Shaping a nanobody against Vps28

The target is vacuolar protein sorting-associated protein 28 (Vps28) from Basidiomycota, possibly a single domain of it: MDHPAALHRIQVGVPATVEHSSEAGPETAKWVAETTQWFITFADALKLGMRAKDQLHPHLQELVTSYARFKGSKDWEGRSKMVGWLITLNGMKASEQLTEEQVRQLSFDIEHAYGEFLRSLSSKEDHS

The starting binder is a nanobody: EVQLVESGGGLVQAGGSLRLSCVASGITDDLDLMAWYRQPPGNERDWVATINGDKTYYADSVKGRFTVSRDNAKNTLYLQMNSLEPEDTATYYCWDYERRIWGQGTLVTVSS

This is the structural model for those sequences.
């Protein structure tokens, strides 16, 4: 039940255009790099078969923490879904595992959030 | 320097109410994605409530009794705690996702 195509996009590093964001400066470039790395780290955790709360929650927490630093993110579907997954994991016991259906949906939501994140960086450049 | 400072904890009888405050100082932007956690004596820190934009979320153990809210005019996150039970005894911490900081905690003790 893997979605290999969904994960390959997350392996992309920091977009080259991030370095040119004048409103963001060096701090925003660092935020984008960190957020990209957390997306990749979380996708890798899912690919490696991690399914338990105690395996996934720390990675998702870091991802959401980094993602929230982007000011426009509060209205994104991807952010709402990631927070929803954090809430789901929060209600679970440490060793409790997500079902196969939940893992598929989480993987799909991660790819969606990543795409939304990357598009927002391009739109910011277009608004220069 | 950004800091979060909790207050409002104390000793209260079961069935009582408290309102906790978490005041942010040194911030340049509004508070946004924030959460309350609590650490019962001798235990790990447990999630209590999250506020994300206009949406709020609660742990099952506090749902219907606790309300999280935010007042950006005062740079303050609140936790209204009603119908307190001895199991609610803990040090309560606020967490700011964007700024990656914890407050120092405020102790709530609920007596039987």
């Amino acid at each position: 039940m893997d979605h290999p195509a969904a994960l390959h996009r997350i392996q992309v590093g920091v977009p080259a255009t991030v370095e040119h964001s004048s409103e963001a400066g060096p701090e925003t470039a660092k935020w984008v790099a960190e957020t990209t790395q957390w997306f990749i780290t979380f996708a890798d955790a899912l690919k490696l078969g991690m399914r338990a709360k105690d395996q996934l929650h720390p990675h998702l927490q870091e991802l959401v923490t980094s993602y929230a630093r982007f000011k426009g993110s509060k209205d994104w579907e991807g952010r709402s879904k990631m927070v929803g997954w954090l809430i789901t994991l929060n209600g679970m016991k440490a060793s409790e595992q997500l079902t196969e259906e939940q893992v598929r949906q989480l993987s799909f939501d991660i790819e969606h959030a990543y795409g939304e994140f990357l598009r927002s960086l391009s739109s910011k450049e277009d608004h220069s | 320097e950004v800091q979060l400072v909790e207050s409002g904890g104390g000793l209260v009888q079961a069935g009582g109410s408290l309102r906790l405050s978490c005041v942010a100082s040194g911030i340049t932007d509004d508070l946004d994605l924030m959460a309350w956690y609590r650490q019962p004596p001798g235990n790990e820190r447990d999630w209590v409530a999250t506020i994300n934009g206009d949406k709020t979320y609660y742990a099952d153990s506090v749902k219907g009794r606790f309300t999280v809210s935010r007042d950006n005019a005062k740079n303050t996150l609140y936790l209204q705690m009603n119908s307190l039970e001895p199991e609610d005894t803990a040090t309560y911490y606020c967490w700011d996702y964007e700024r990656r900081i914890w407050g120092q905690g405020t102790l709530v003790t609920v007596s039987s």

The site lies on helices of the target. It offers nonpolar side chains at V64, A68, V83, L86 and I87, along with polar Q61, T65 and N90, acidic E62, and basic R69, K71, K74 and R79. At the start, the binder's L33, W47, T50 and Y57 lie over the area around V83 and I87, its CDR3 loop meets the stretch from V64 to K71, and acidic residues in CDR1 pair with basic ones on the target.

All structures and changes in binding described here come from computation, with nothing measured. Residues are numbered sequentially along each chain, without an antibody numbering scheme. Each round makes a change to the baseline, the best design so far.

What does E98F do in CDR3? The binder's E98 rests against target A68 and R69 and forms a salt bridge with K71. The variant ranks worse. The phenylalanine reaches A68 and R79 but cannot pair with K71, and the binder's neighboring Y97 loses touch with target V64 and T65. In this setting, the ring probably gains too little to pay for the lost charge pair and the disturbance next door.

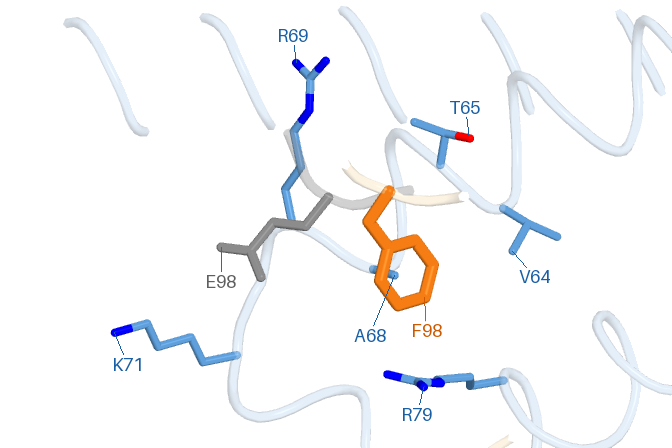
E98F beside target A68, R69, K71 and R79, with the old side chain in gray, the new one in orange and the target's residues in blue. Each close-up shows one of several predicted models, with close polar atoms joined by dashes; the text counts only contacts that most of the models share.

How does N52L fare in CDR2? The binder's N52 hydrogen bonds to target R79 and lies against V83. With leucine there, the design ranks worse. L52 touches R79, S80 and V83, but the hydrogen bond is gone, and the binder's Y97 and E98 lose their contacts with T65 and R69, respectively. On this baseline, those losses seem to outweigh the added nonpolar contact.

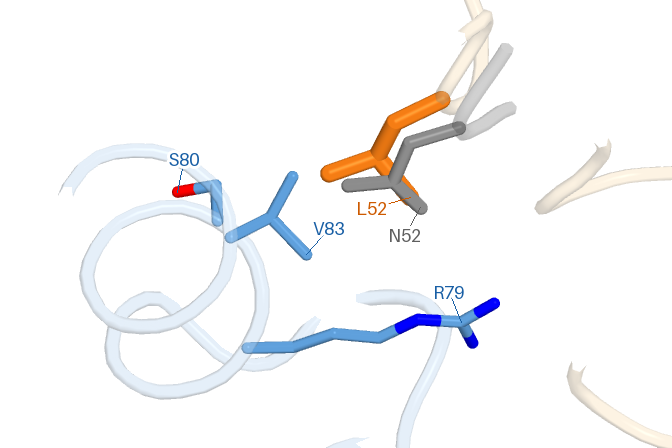
N52L with target R79, S80 and V83.

What about N52D, which puts a charge on the binder residue that meets target R79 and V83? The ranking stays about the same. Aspartate turns the hydrogen bond into a salt bridge and keeps the V83 contact, while the binder's E98 slips off target A68. Burying a charge has a cost in lost contact with water, which may cancel what the bridge brings. The starting design remains the baseline.

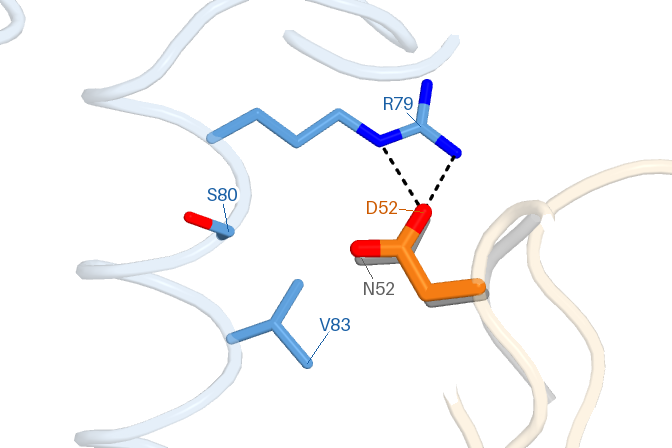
N52D with target R79, S80 and V83.

How does CDR3 respond to R100H? The binder's R100 leans on target T65 and sits close to R69, another positive charge. This change ranks worse. Histidine touches both T65 and R69; elsewhere, the binder's L33 picks up R79 and its E98 lets go of R69. Easing the repulsion is evidently not enough, and a short, mostly neutral ring may suit this spot less than a long, charged chain.

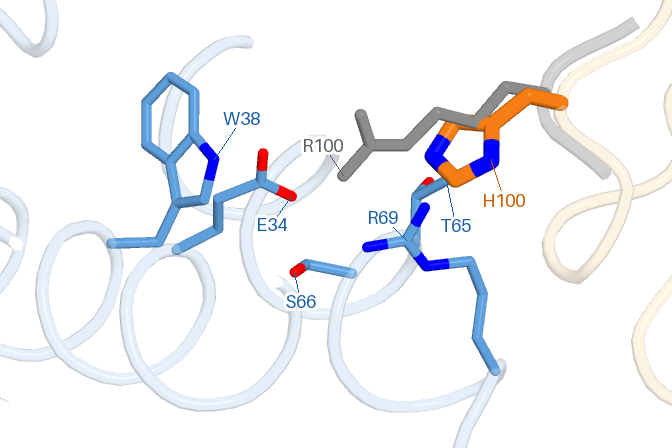
R100H near target T65, S66 and R69.

And what follows from R100K, another replacement for the binder arginine beside target T65 and R69? Lysine ranks about level with the baseline and is not kept. It holds the T65 contact and forms a salt bridge with target E62. Taken with the histidine result, this suggests that length and positive charge are useful here, with little to choose between lysine and arginine.

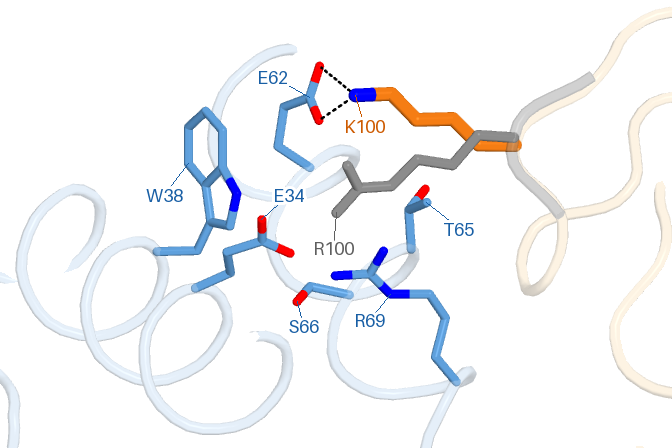
R100K near target E62, T65 and R69.

What happens with Y97L? The binder's Y97, also in CDR3, lies across target V64, T65 and L86. The result ranks worse. Leucine only grazes T65 and L86, and the binder's R99 ends up near the like charge of target K71. Although leucine is nonpolar, it appears too small to cover the surface that the tyrosine ring spans.

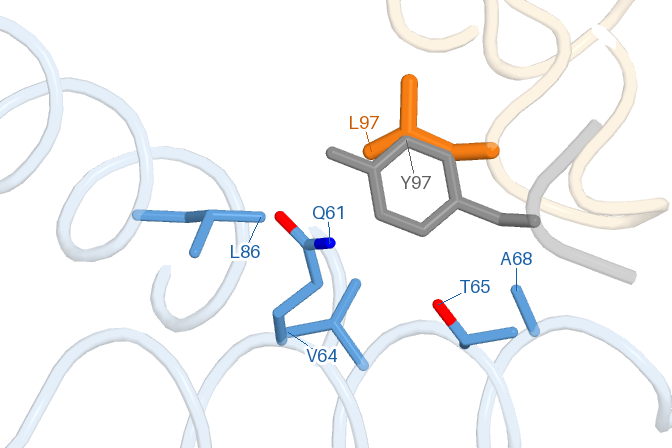
Y97L with target V64, T65 and L86.

Where does L33N lead? The binder's L33, in CDR1, sits against target V83. Asparagine ranks far worse, and the prediction no longer settles on a reliable arrangement of the two proteins, so there are no new contacts to read. A plausible explanation is that a polar amide is poorly suited to a nonpolar spot where it would find few hydrogen-bond partners.

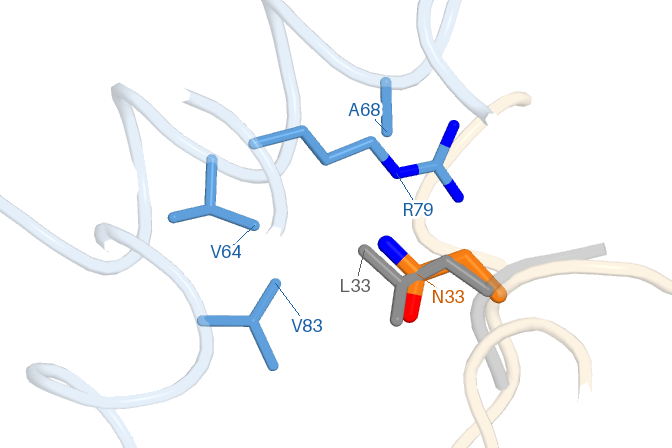
L33N with target V64, A68, R79 and V83.

What is the effect of D29G? The binder's D29, in CDR1, makes a salt bridge with target K71. The ranking hardly moves. Glycine has no lasting contact with the target, while the binder's L33 gains one with R79. The bridge seems dispensable, perhaps because water competes for these charges or because the binder's E98 also pairs with K71. The baseline keeps its aspartate.

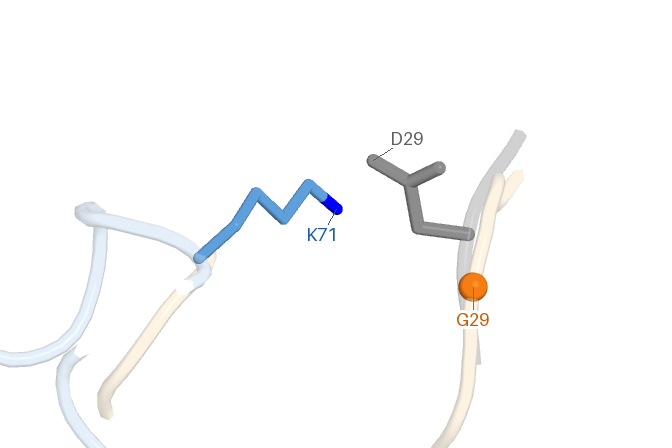
D29G with target K71.

How does D32S compare, in the same loop? The binder's D32 forms a salt bridge with target R79. Serine ranks much the same and is also set aside. It hydrogen bonds to R79, the binder's L33 comes into contact with that arginine, and its E98 leaves R69 and gains a salt bridge with R79. These rearrangements may make up for the missing charge.

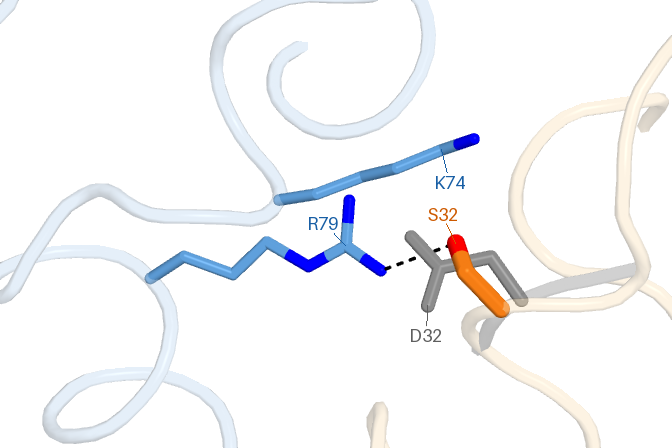
D32S with target K74 and R79, the old binder laid onto the new pose.

What does Y97N make of the binder position that covers target V64, T65 and L86? It ranks far worse. Asparagine hydrogen bonds to target Q61 and T65, and the binder's K55 gains a hydrogen bond to S80, but position 97 no longer covers V64 or L86. Together with Y97L, this points to a need for a broad side chain, whose packing these new hydrogen bonds do not replace.

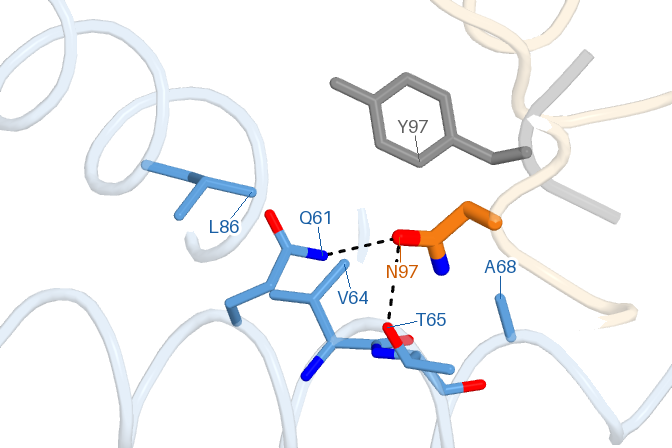
Y97N with target Q61, V64, T65 and L86.

What comes of L33Y, which puts an aromatic ring in place of the binder leucine touching target V83? The design ranks far worse, and its position on the target becomes too uncertain to interpret. Contacts therefore cannot explain the result. Tyrosine adds both bulk and a polar hydroxyl, and this round alone cannot separate their effects.

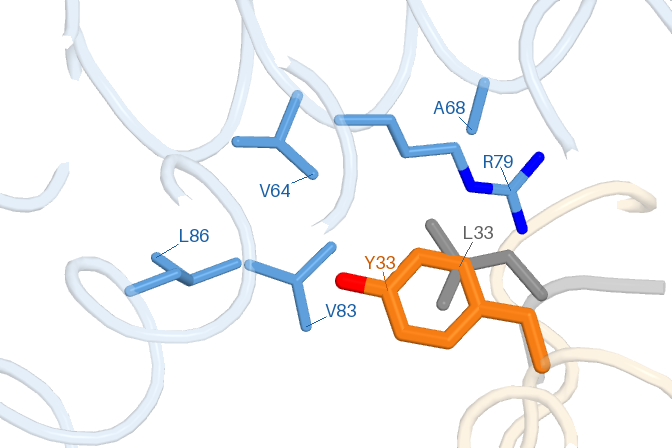
L33Y with target V64, A68, V83 and L86.

What does G53H bring to CDR2? The binder's G53 has no consistent contact with the target. There is no real change in ranking, and glycine stays. Histidine merely brushes target K74, D75 and R79. The position apparently has room for a side chain, but such light contact seems to add little.

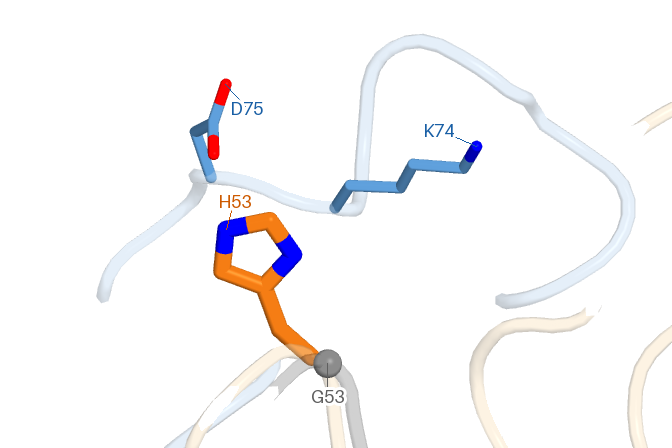
G53H near target K74 and D75.

How does L33F turn out, again replacing the binder leucine that rests on target V83? It ranks better and becomes the baseline. Phenylalanine keeps V83 and extends to V64 and A68, while the binder's Y97 gives up V64. The ring likely fills the nonpolar space between the target's helices more fully. Since tyrosine differs only by its hydroxyl, that group was the probable trouble in L33Y, through crowding or burial without a partner.

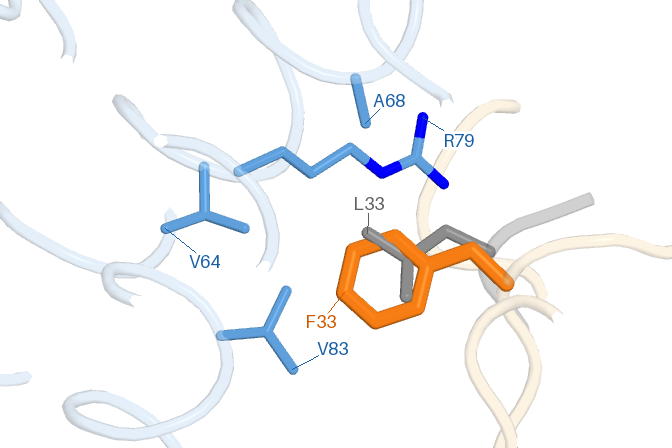
L33F with target V64, A68, R79 and V83.

What does N52L do with F33 in place? The binder's N52 still hydrogen bonds to target R79 and touches V83. This time the change ranks better, so the baseline becomes L33F/N52L. Leucine lies against R79 and V83. The binder's Y97 gains target Q61, while its D32 loses K74 and its F33 loses V83.

Only position 33 distinguishes this round from the earlier N52L, so the value of the leucine depends on that residue. Perhaps the larger ring seats the binder so that nonpolar packing at 52 is worth more than a hydrogen bond, though the contacts alone do not settle it.

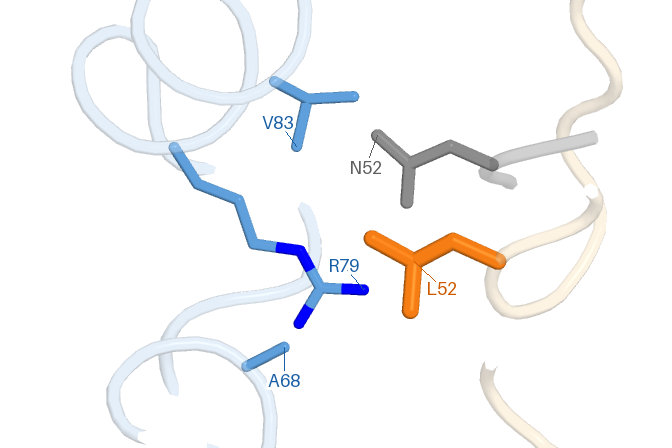
N52L on the F33 design, with target A68, R79 and V83.

How does this baseline take R100Y? The binder's R100 now forms a salt bridge with target E62 and remains near R69. Tyrosine ranks far worse, and no dependable binding pose emerges. It cannot supply the charge that pairs with E62, and its stiff ring may fit poorly. Either explanation agrees with the earlier results, in which lysine holds level and histidine falls behind.

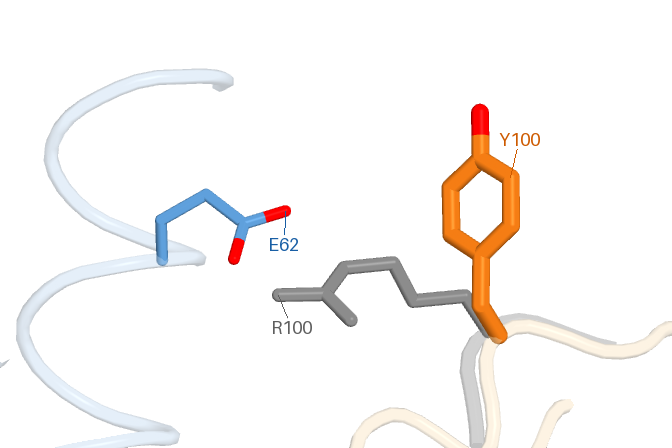
R100Y with target E62, the variant laid onto the earlier design's pose.

What does E98F do on the L33F/N52L baseline? Here the binder's E98 makes only glancing contact with target T65 and R69, and its salt bridge to K71 is absent. The variant ranks better and is carried forward. F98 settles against T65, A68 and R69, and its backbone hydrogen bonds to R69. Unlike in the first round, the glutamate has little to lose, which probably lets the ring's packing count as a net gain.

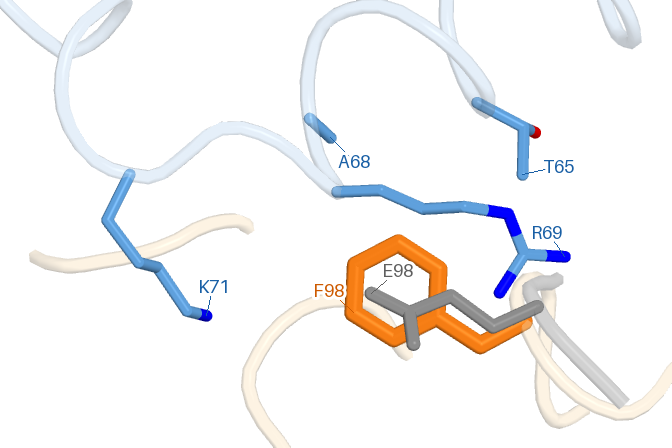
E98F on the L33F/N52L design, with target T65, A68, R69 and K71.

What happens when F33L restores the original residue, with L52 and F98 retained? The binder's F33 at this point lies against target V64, T65 and A68. The reversal ranks far worse, so phenylalanine stays. Leucine reaches only V83, and the whole binder shifts.

In the new pose, the binder's D32 pairs with target R79, its Y37 hydrogen bonds to N90 and its T50 meets I87. However, its L52 loses A68, Y57 loses V83 and F98 loses T65. F33 thus appears to set the pose in which the other two changes pay off, consistent with each ranking worse alongside L33.

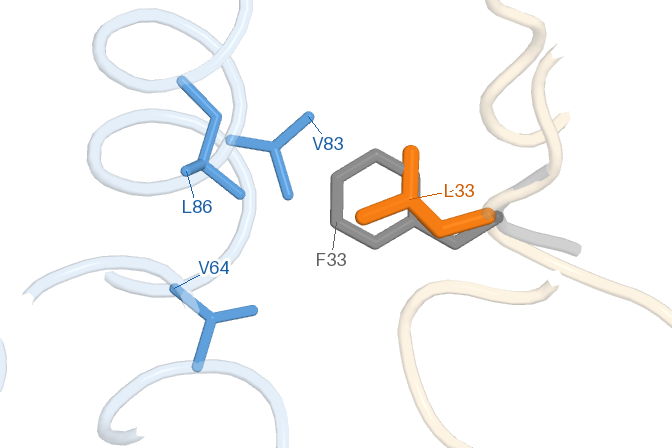
F33L with target V64, V83 and L86, the old binder laid onto the new pose.

The best design overall is L33F/N52L/E98F, which ranks far better than the start and has a confidently predicted interface: EVQLVESGGGLVQAGGSLRLSCVASGITDDLDFMAWYRQPPGNERDWVATILGDKTYYADSVKGRFTVSRDNAKNTLYLQMNSLEPEDTATYYCWDYFRRIWGQGTLVTVSS

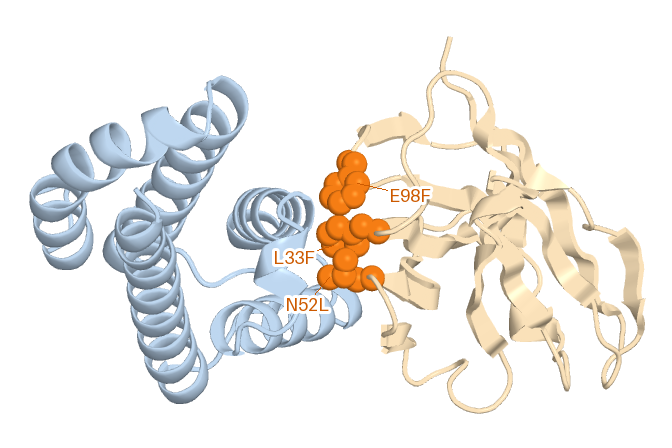
The whole final complex, with the target in pale blue, the binder in pale orange and the side chains that differ from the start as orange spheres.

For this target, the predictions favor a nonpolar center built around phenylalanine at binder position 33, against target V64, T65 and A68. With that in place, they favor leucine at 52, against A68 and R79, and then phenylalanine at 98, along T65, A68 and R69. Position 97 does best with its tyrosine among the residues tried, although that evidence comes from the starting design and Y97 ends up against Q61. The binder's W47 and Y57 cover the area of target V83, I87 and N90, but neither is tested by a change.

Around that center, the predictions favor a long, positive side chain at binder position 100, within reach of target E62. The binder's D32 and D54 pair with target K71 and K74 in the final model, though removing the charge at 29 or 32 makes little difference on the starting design. The choices to avoid are polar groups at 33, smaller side chains at 97, rings at 100, and L52 or F98 without F33 to support them.